# Side-chain recognition of CdiI by an antibody Fv

The target is the immunity protein CdiI from Burkholderia pseudomallei: MNIDLQRRYDSSDDFFSLGGSVVMKLSADAAIAVCERAGQHGLVVARIEGGIWHFPGFEARLDCIWDGIDPPVDVGVAEQNNLAAAEFVRSESQEHDVFVVTAPEITGW

The starting Fv, with heavy (HC) and light (LC) chains each numbered sequentially: VH: EVQLVQSGAEVKKPGESLKISCKGSGYKFAILWTGWVRQMPGKGLEWMGIIFPALDFIRYSPSFQGQVTISADKSISTAYLQWSSLKASDTAMYYCARVHKSSFYEILIGYWGQGTLVTVSS VL: QSVLTQPPSVSGAPGQRVTISCTGSSSNIGAGDSVHWYQQLPGTAPKLLIYGNSKRPSGVPDRFSGSKSGTSASLAITGLQSEDEADYYCQSDDSSLNTVVFGGGTKLTVL

This is the structural model for those sequences.
Amino acid sequence: MNIDLQRRYDSSDDFFSLGGSVVMKLSADAAIAVCERAGQHGLVVARIEGGIWHFPGFEARLDCIWDGIDPPVDVGVAEQNNLAAAEFVRSESQEHDVFVVTAPEITGW
Amino acid sequence: EVQLVQSGAEVKKPGESLKISCKGSGYKFAILWTGWVRQMPGKGLEWMGIIFPALDFIRYSPSFQGQVTISADKSISTAYLQWSSLKASDTAMYYCARVHKSSFYEILIGYWGQGTLVTVSS
Amino acid sequence: QSVLTQPPSVSGAPGQRVTISCTGSSSNIGAGDSVHWYQQLPGTAPKLLIYGNSKRPSGVPDRFSGSKSGTSASLAITGLQSEDEADYYCQSDDSSLNTVVFGGGTKLTVL
Repeated sequence: MNIDLQRRYDSSDDFFSLGGSVVMKLSADAAIAVCERAGQHGLVVARIEGGIWHFPGFEARLDCIWDGIDPPVDVGVAEQNNLAAAEFVRSESQEHDVFVVTAPEITGW
Repeated sequence: EVQLVQSGAEVKKPGESLKISCKGSGYKFAILWTGWVRQMPGKGLEWMGIIFPALDFIRYSPSFQGQVTISADKSISTAYLQWSSLKASDTAMYYCARVHKSSFYEILIGYWGQGTLVTVSS
Repeated sequence: QSVLTQPPSVSGAPGQRVTISCTGSSSNIGAGDSVHWYQQLPGTAPKLLIYGNSKRPSGVPDRFSGSKSGTSASLAITGLQSEDEADYYCQSDDSSLNTVVFGGGTKLTVL
């Protein structure tokens, strides 16, 4: 199964089932759900890159970049970090409609 | 509009304590990284360290570890730089900044505060 | 403290092109780390001028450009203007020092 690089995905389920880290373009709602669910998948959100969707790609925005804590981290730190990532997407969703999430395993890259 | 507003200039004597502040506005302060940069008179820029306020996660540049304290109060969107005992060599301009951190080794300073001049002399 | 080497000063006449070099090592620029440039006008805080080696933030004129090759980076300014008179700093991360490193700064004088 391959990620469609020309598609903006609306489901966090696709992110986890297809391995969307670094490459999958997500809607705001999907990115929020990815951030909120990442911990139960053993992931920590290290970066979010957002912008304006222009099929078949997007205009990346410097003011829509968020960085988290890099692994290794414990589960508690990952949970708090990932909630902050979700809060960032939520706050940016009024002006930005596409997000790429980088979410390595909590144990390391 | 993203702004970082720093506390006013300070004139101190060696051995005194000091805490300077940096208030961020126009963004979600608690979930974004704040850094500190020193500029000694007539000299270049020096990286001091970084804080992620939501988790109180702090990383110092090795040459500043143990020399200063970085902290934040996220309830008032304010970062702090603090000395327990000032030295004359602490005389410098101090900048806070909103930064992007992509990895342990890559920092981009997107927005700078106006600076706080600290003068330490007998 | 890693030292990115910049010339202490450069000068040019209005309308000319100047370049400012930033020489690093295998532990910073040579390791593939991005180079950023900051402009500090007299009496002001620095501001971001170039990021990610060559990208311009909104509001920076296209007469400012950056490049990177090997262990070195370069800032070019074309169509030199009197308001370009400032100090310019390069920045990279350094893996051996585990910190951000800046160049020593270059004073640009417009003749």

All structures, and the effect of each sequence change, are computed predictions rather than measurements.

## 1. HC I31Y/LC Y51G

Predicted binding for HC I31Y/LC Y51G is far worse than for the parent sequence, meaning the best design so far, which only an improvement replaces. HC Ile31 lies against target Ala84, Glu87 and Phe88 and makes a backbone hydrogen bond to Trp66, while LC Tyr51 covers target Leu62. The variant cannot be placed reliably, so its contacts are unknown.

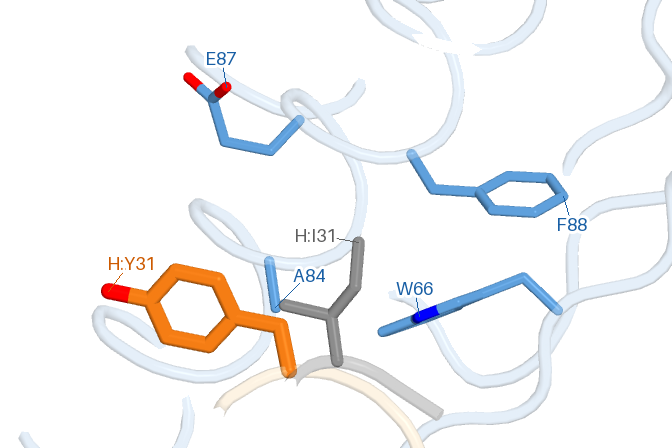
HC I31Y near target Trp66, Ala84, Glu87 and Phe88, with the old side chain gray, the new one orange and target residues blue. Dashes in these pictures mark polar contacts in a single prediction; the discussion ignores those that don't recur across predictions.

## 2. HC F52V/F57V

The predicted effect of HC F52V/F57V is a large reduction in binding. Both parent rings contact target Ile69, and HC Phe52 also meets target Trp66. Shrinking both may remove too much nonpolar surface, although the variant's position is too uncertain to show this.

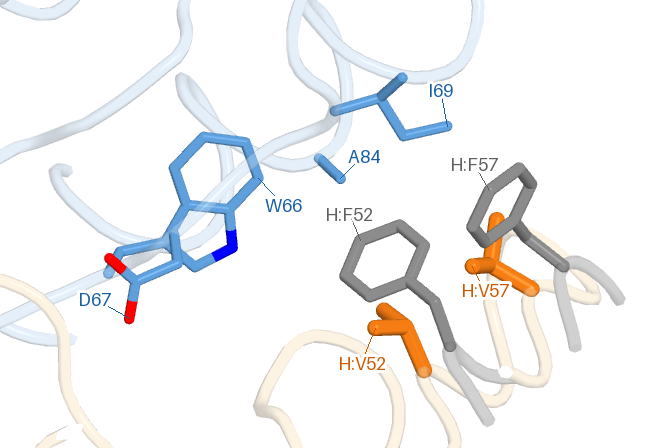
HC F52V/F57V beside target Trp66, Asp67, Ile69 and Ala84.

## 3. HC L32F/H100L/LC D93A

The HC L32F/H100L/LC D93A variant's affinity is estimated to be higher, and it becomes the parent sequence. HC Phe32 rests against target Trp66 and Phe88, which leucine only grazed, plausibly because a ring fills this aromatic patch better. HC Leu100 contacts target Leu62, where histidine met Ile65. LC position 93 makes no lasting contact either way. The gain comes despite HC Lys101 losing its salt bridge to target Asp70 and approaching the positive Arg47.

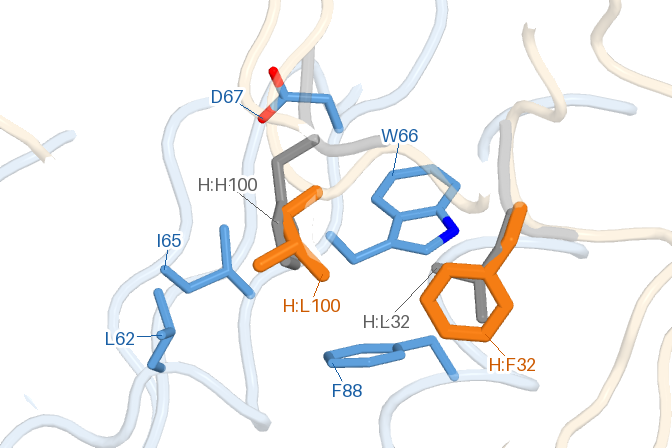
HC L32F/H100L with target Leu62, Ile65, Trp66 and Phe88.

## 4. HC K28Y/F57M/L100Y

With the parent sequence as the baseline, HC K28Y/F57M/L100Y lowers predicted affinity. HC Tyr28 still touches target Glu87 but lacks lysine's salt bridge to it and contact with Ser91. HC Met57 stays on target Ile69. HC Tyr100 adds a hydrogen bond to the target Leu62 backbone and reaches Ile65, apparently too little to offset the losses.

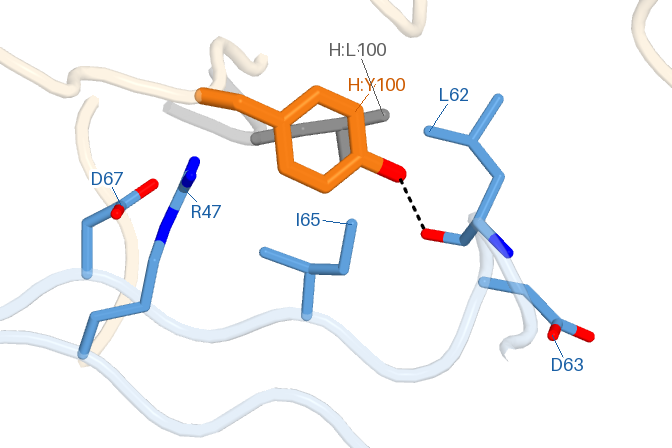
HC L100Y near target Leu62, Asp63 and Ile65.

## 5. HC L100Q/K101R/S103D

Relative to the parent sequence, HC L100Q/K101R/S103D makes the modelled interaction weaker. HC Gln100 contacts target Ile65 instead of Leu62. HC Arg101 gains salt bridges with target Glu49 and Asp67, while HC Asp103 gives up serine's hydrogen bonds to target Asp67 and Asp70 and puts negative charge beside the latter. New salt bridges thus guarantee no net gain, though the costly change is not isolated.

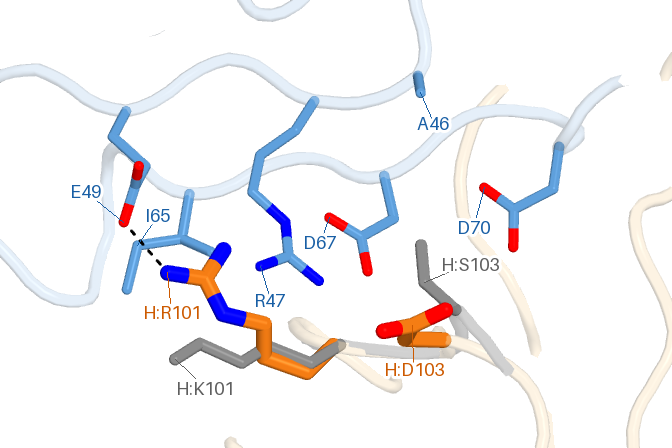
HC K101R/S103D among target Arg47, Glu49, Asp67 and Asp70.

## 6. HC L100H/S102Y/F104W

With HC L100H/S102Y/F104W in place, predicted binding is about the same, and the parent sequence stays. HC His100 only brushes the target. HC Tyr102 lies against target Arg47, and its backbone hydrogen bond moves there from Asp67. HC Trp104 meets target Ile69, where phenylalanine met Asp70 and Trp109. These exchanges may roughly cancel.

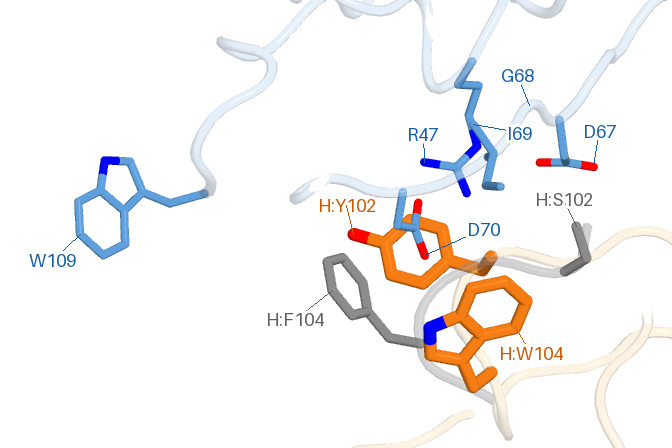
HC S102Y/F104W with target Arg47, Asp67, Ile69, Asp70 and Trp109.

## 7. HC W33H/L100Y

Computed binding for HC W33H/L100Y is worse than for the parent sequence. HC His33 keeps tryptophan's hydrogen bond to the target Asp67 backbone, but the smaller ring loses Ile69. HC Phe52 also leaves target Trp66 and Ile69. This thinner nonpolar cover may outweigh the hydrogen bond from HC Tyr100 to target Leu62.

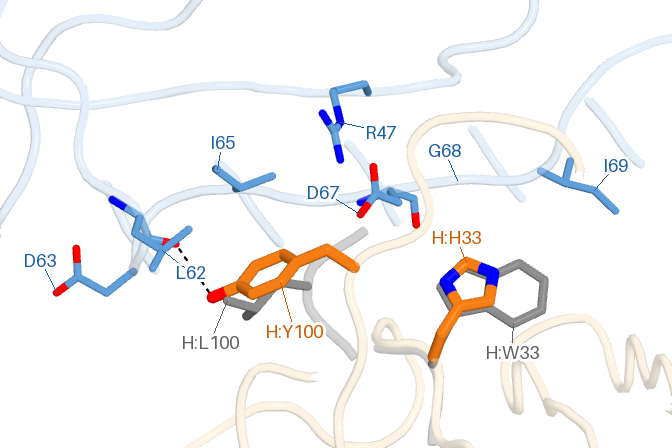
HC W33H/L100Y near target Leu62, Ile65, Asp67 and Ile69.

## 8. HC K28V/I31Y

The expected effect of HC K28V/I31Y, judged against the parent sequence, is a reduction in binding. Short, uncharged HC Val28 cannot form the salt bridge with target Glu87. HC Tyr31 keeps the backbone hydrogen bond to target Trp66 but loses Phe88, suggesting that its ring fits this helix surface less well than isoleucine.

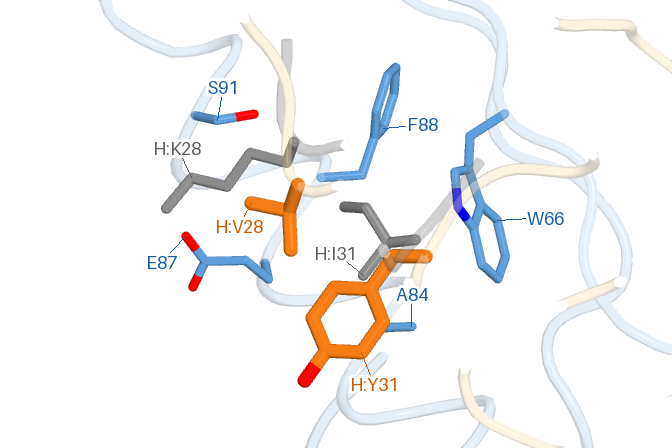
HC K28V/I31Y beside target Trp66, Glu87, Phe88 and Ser91.

## 9. HC S102G/F104M

The HC S102G/F104M variant's affinity is estimated to be lower than that of the parent sequence. HC Gly102 preserves the backbone hydrogen bond to target Asp67. HC Met104 loses the backbone hydrogen bond to target Asp70 and the ring's packing against Asp70 and Trp109. The missing bond or added flexibility at HC position 102 could contribute.

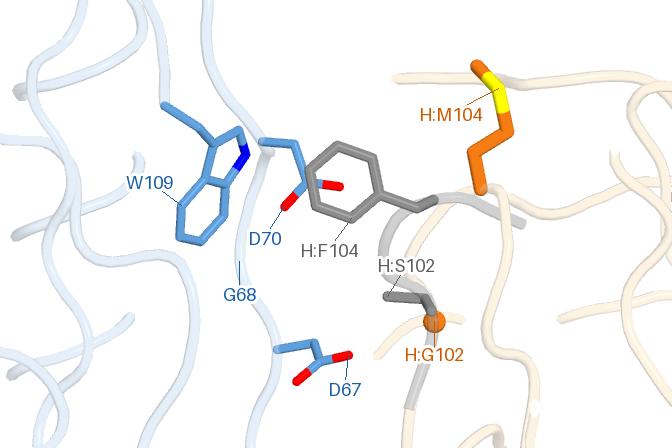
HC S102G/F104M with target Asp67, Asp70 and Trp109.

## 10. HC K28T/K101F/Y111G

Against the parent sequence, HC K28T/K101F/Y111G sharply lowers predicted affinity. HC Thr28 loses the salt bridge to target Glu87, and HC Phe101 retains target Arg47 but not Ile65. HC Tyr111 only skimmed target Asp63, so glycine there may act through loop shape. Consistent with a disturbed loop, HC Ser103 loses hydrogen bonds to target Asp67 and Asp70.

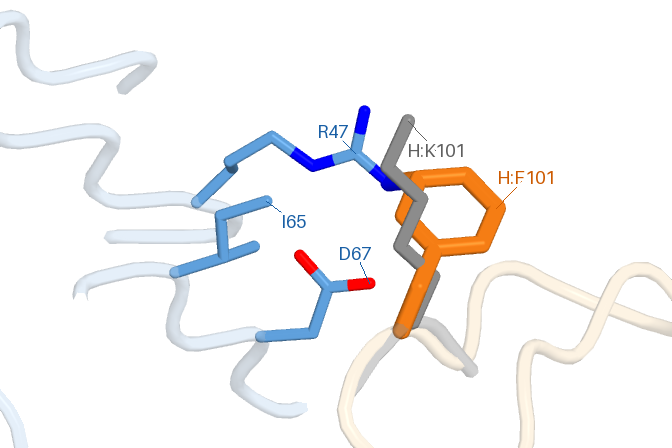
HC K101F near target Arg47, Ile65 and Asp67.

## 11. HC K28H/F52V/S103R

Relative to the parent sequence, HC K28H/F52V/S103R makes the predicted interaction much weaker. HC His28 replaces the salt bridge to target Glu87 with a hydrogen bond, and HC Val52 no longer reaches target Trp66 or Ile69. HC Arg103 trades serine's hydrogen bonds for a salt bridge with target Asp70, close to the like-charged Arg47. Any of the three could contribute.

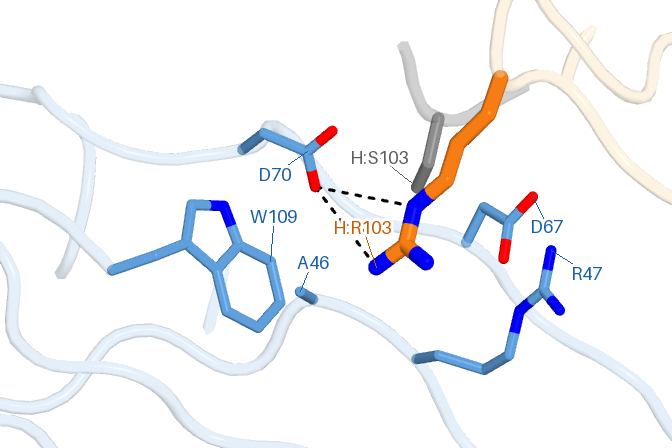
HC S103R among target Arg47, Asp67 and Asp70.

## 12. HC K101L/F104G

With HC K101L/F104G in place, predicted binding is stronger, and both changes enter the parent sequence. HC Leu101 fits against target Arg47, Ile65 and now Asp67, while HC Leu100 gains target Ile65. HC Gly104 gives up the ring's contacts but keeps the backbone hydrogen bond to target Asp70, which needs no side chain. Better seating of the loop may explain the gain, even though HC Glu106 loses a salt bridge to target Arg47.

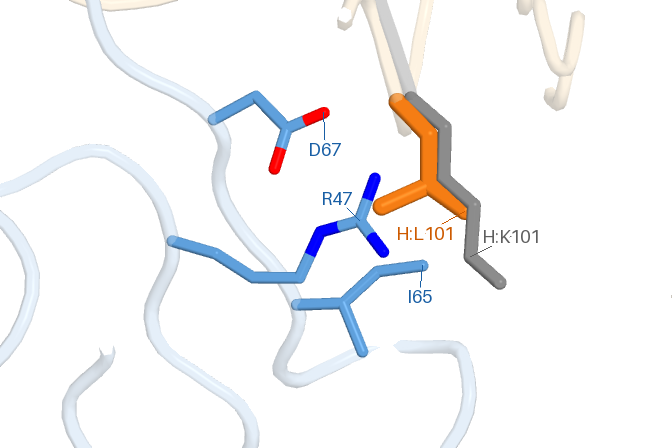
HC K101L beside target Arg47, Ile65 and Asp67.

## 13. HC L100S/L101K/I109L

Modelled binding for HC L100S/L101K/I109L is far worse than for the parent sequence. HC Ser100 loses target Leu62 and Ile65. HC Lys101 leaves target Arg47 and Ile65 for hydrogen bonds with Asp67 and Gly68 and a salt bridge with Asp70. HC position 109 has no persistent contact in either form. The polar gains seem a poor substitute for the two leucines' packing.

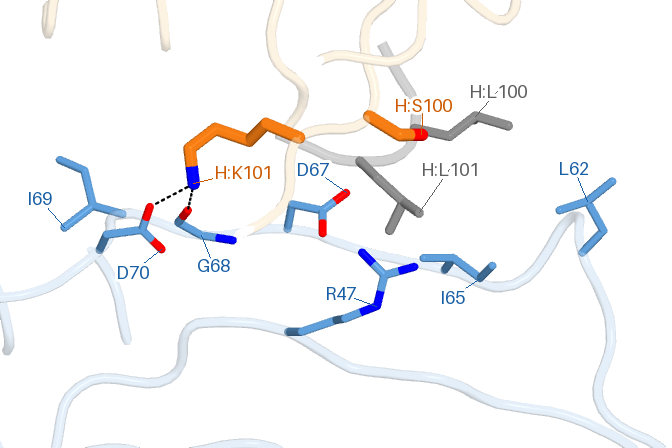
HC L100S/L101K with target Arg47, Leu62, Ile65, Asp67 and Asp70.

## 14. HC I31L/F57I/S103K

The computed effect of HC I31L/F57I/S103K is a large reduction in binding. HC Leu31 and HC Ile57 keep their predecessors' partners. HC Lys103 replaces a hydrogen bond to target Asp70 with a salt bridge but presses against the positive Arg47. Elsewhere, HC Lys28 loses its salt bridge to target Glu87, and HC Trp33 loses target Ile69, so the penalty may be spread across the interface.

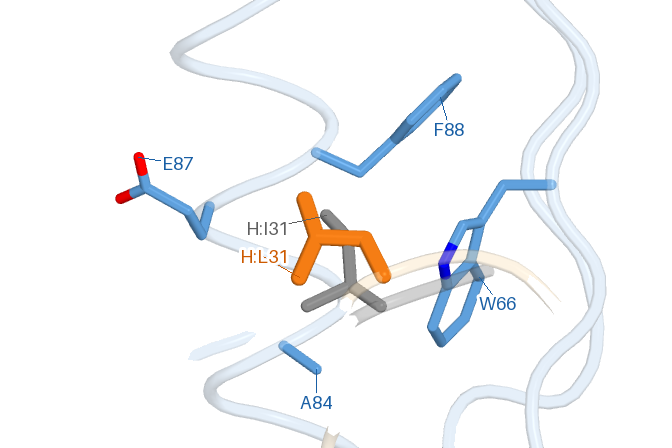
HC I31L near target Trp66, Ala84, Glu87 and Phe88.

## 15. HC A54V/F57V/LC S34D

The HC A54V/F57V/LC S34D variant's affinity is estimated to be higher, and it becomes the parent sequence. HC Val54 reaches target Ala84, whereas alanine only grazed Gln80. HC Val57 still contacts target Ile69, so a ring seems unnecessary there. LC position 34 has no stable contact before or after. The added nonpolar contact is a plausible, though unisolated, source of the gain.

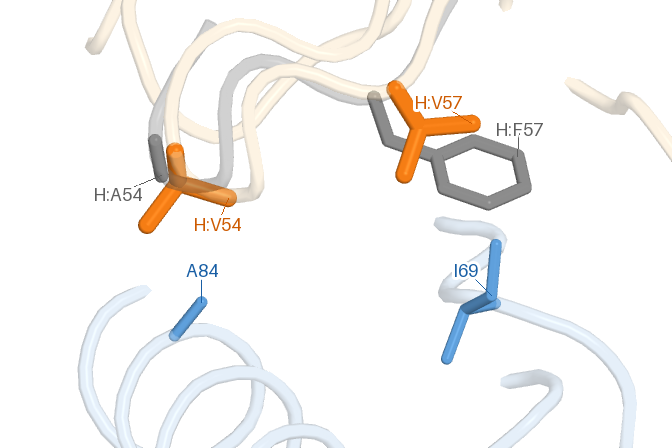
HC A54V/F57V beside target Ile69 and Ala84.

## 16. HC I31E/LC P57L

With the parent sequence as the baseline, HC I31E/LC P57L greatly lowers expected affinity. HC Glu31 keeps the backbone hydrogen bond to target Trp66 but loses Glu87 and Phe88. A carboxylate is probably ill suited to a nonpolar patch bordered by another glutamate. HC Val54 also loses target Ala84, while LC Leu57 contacts target Leu62 as proline did.

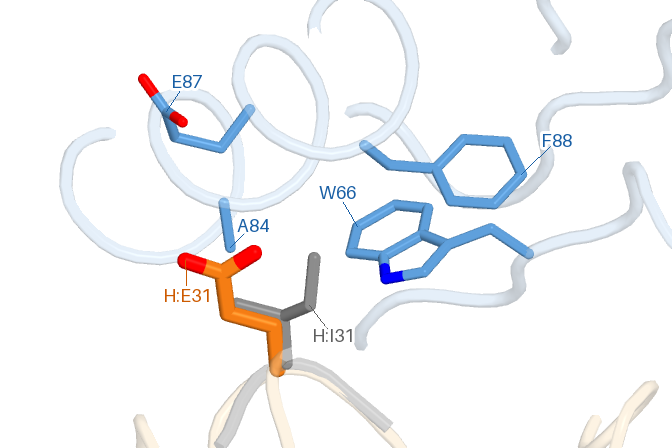
HC I31E with target Trp66, Ala84, Glu87 and Phe88.

## 17. HC F32D/L55Y

Relative to the parent sequence, HC F32D/L55Y makes the modelled interaction much weaker. The Fv docks differently. HC Asp32 pairs with target Arg47 near Glu49, abandoning Trp66 and Phe88, and HC Tyr55 meets target Trp109 instead of Ile69, Gln80 and Asn81. The shift suggests that the original nonpolar contacts help set the orientation.

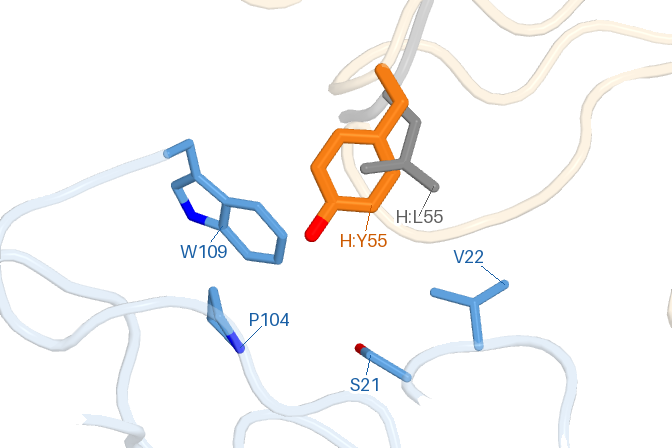
HC L55Y near target Ser21, Val22, Pro104 and Trp109, with the old binder laid onto the new pose.

## 18. HC L101R/S103D

With HC L101R/S103D in place, predicted binding is about the same, and the parent sequence is kept. HC Arg101 loses target Ile65 but forms a salt bridge with Glu49, despite lying near Arg47. HC Asp103 replaces a hydrogen bond to target Asp70 with like charge, and HC Gly104 loses its backbone bond there. The salt bridge may compensate.

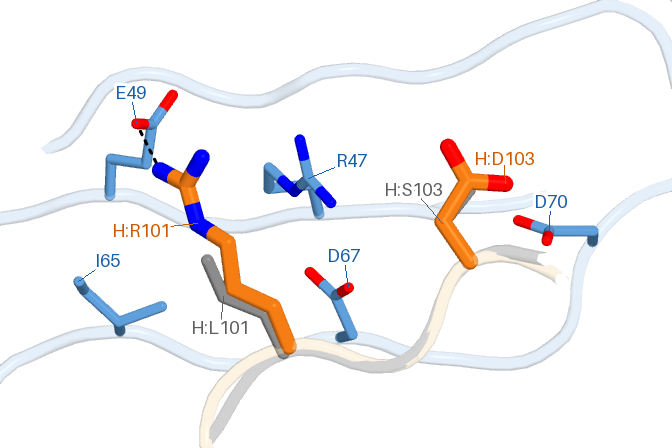
HC L101R/S103D among target Arg47, Glu49, Asp67 and Asp70.

## 19. HC R59V/L101R

Predicted binding for HC R59V/L101R is about equal to that of the parent sequence, so neither change is kept. HC Arg59 only brushed target Ile69, leaving valine little to lose. HC Arg101 again exchanges target Ile65 for a salt bridge with Glu49, and HC Glu106 pairs with target Arg47. Positive charge appears tolerable here when it finds an acidic partner.

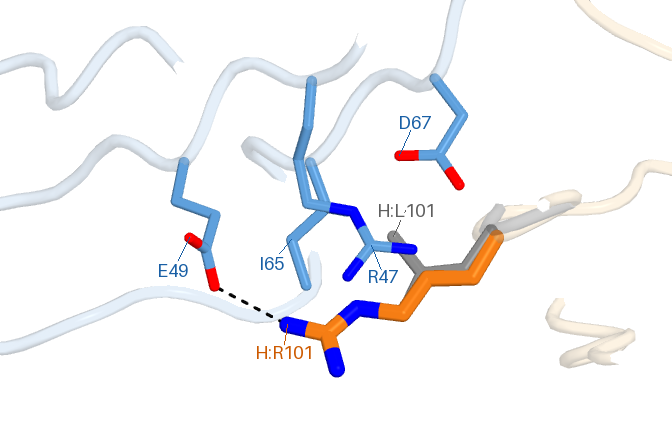
HC L101R near target Arg47, Glu49, Ile65 and Asp67.

## What CdiI favors in a binder

The best design comes from trial 15 and carries HC L32F/A54V/F57V/H100L/K101L/F104G and LC S34D/D93A. It is predicted to bind far better than the starting Fv, with a confidently modelled interface.

Its sequence: VH: EVQLVQSGAEVKKPGESLKISCKGSGYKFAIFWTGWVRQMPGKGLEWMGIIFPVLDVIRYSPSFQGQVTISADKSISTAYLQWSSLKASDTAMYYCARVLLSSGYEILIGYWGQGTLVTVSS VL: QSVLTQPPSVSGAPGQRVTISCTGSSSNIGAGDDVHWYQQLPGTAPKLLIYGNSKRPSGVPDRFSGSKSGTSASLAITGLQSEDEADYYCQSADSSLNTVVFGGGTKLTVL

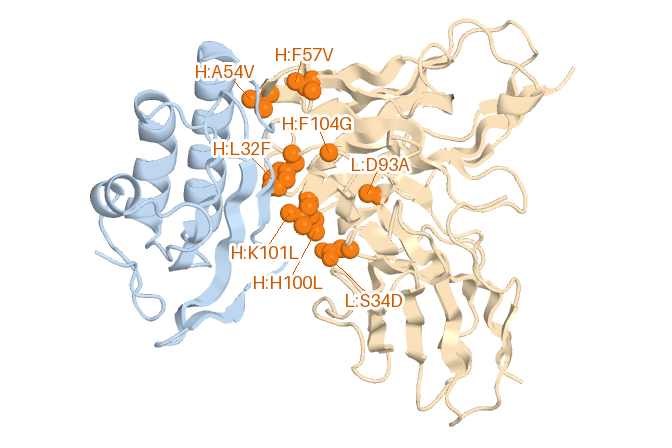
The final complex, with the target pale blue, the binder pale orange and side chains that differ from the start as orange spheres.

The predictions favor nonpolar cover of the target from Leu62 to Ile69 and of the neighboring helix. Because every trial combines changes, single-position preferences are inferences. Branched HC Ile31 and aromatic HC Phe32 suit the patch around target Trp66 and Phe88, with positive HC Lys28 pairing with target Glu87 at its edge. Large rings are favored at HC Trp33 and HC Phe52, beside target Asp67 to Ile69. Aliphatic side chains suffice at HC positions 54, 55 and 57.

In the third HC loop, leucines at positions 100 and 101 cover target Leu62, Ile65 and Arg47, though arginine is tolerated at 101. Small residues serve at HC positions 102 to 104, which hydrogen-bond to target Asp67 and Asp70. LC Tyr51 and LC Pro57 also cover target Leu62.

The predictions disfavor variants that replace HC Lys28 or HC Ile31, shrink the rings at HC positions 33 or 52, put an acid at HC position 32, or place a long, positive side chain at HC position 103. Salt bridges gained at the expense of packing or existing hydrogen bonds bring no predicted improvement.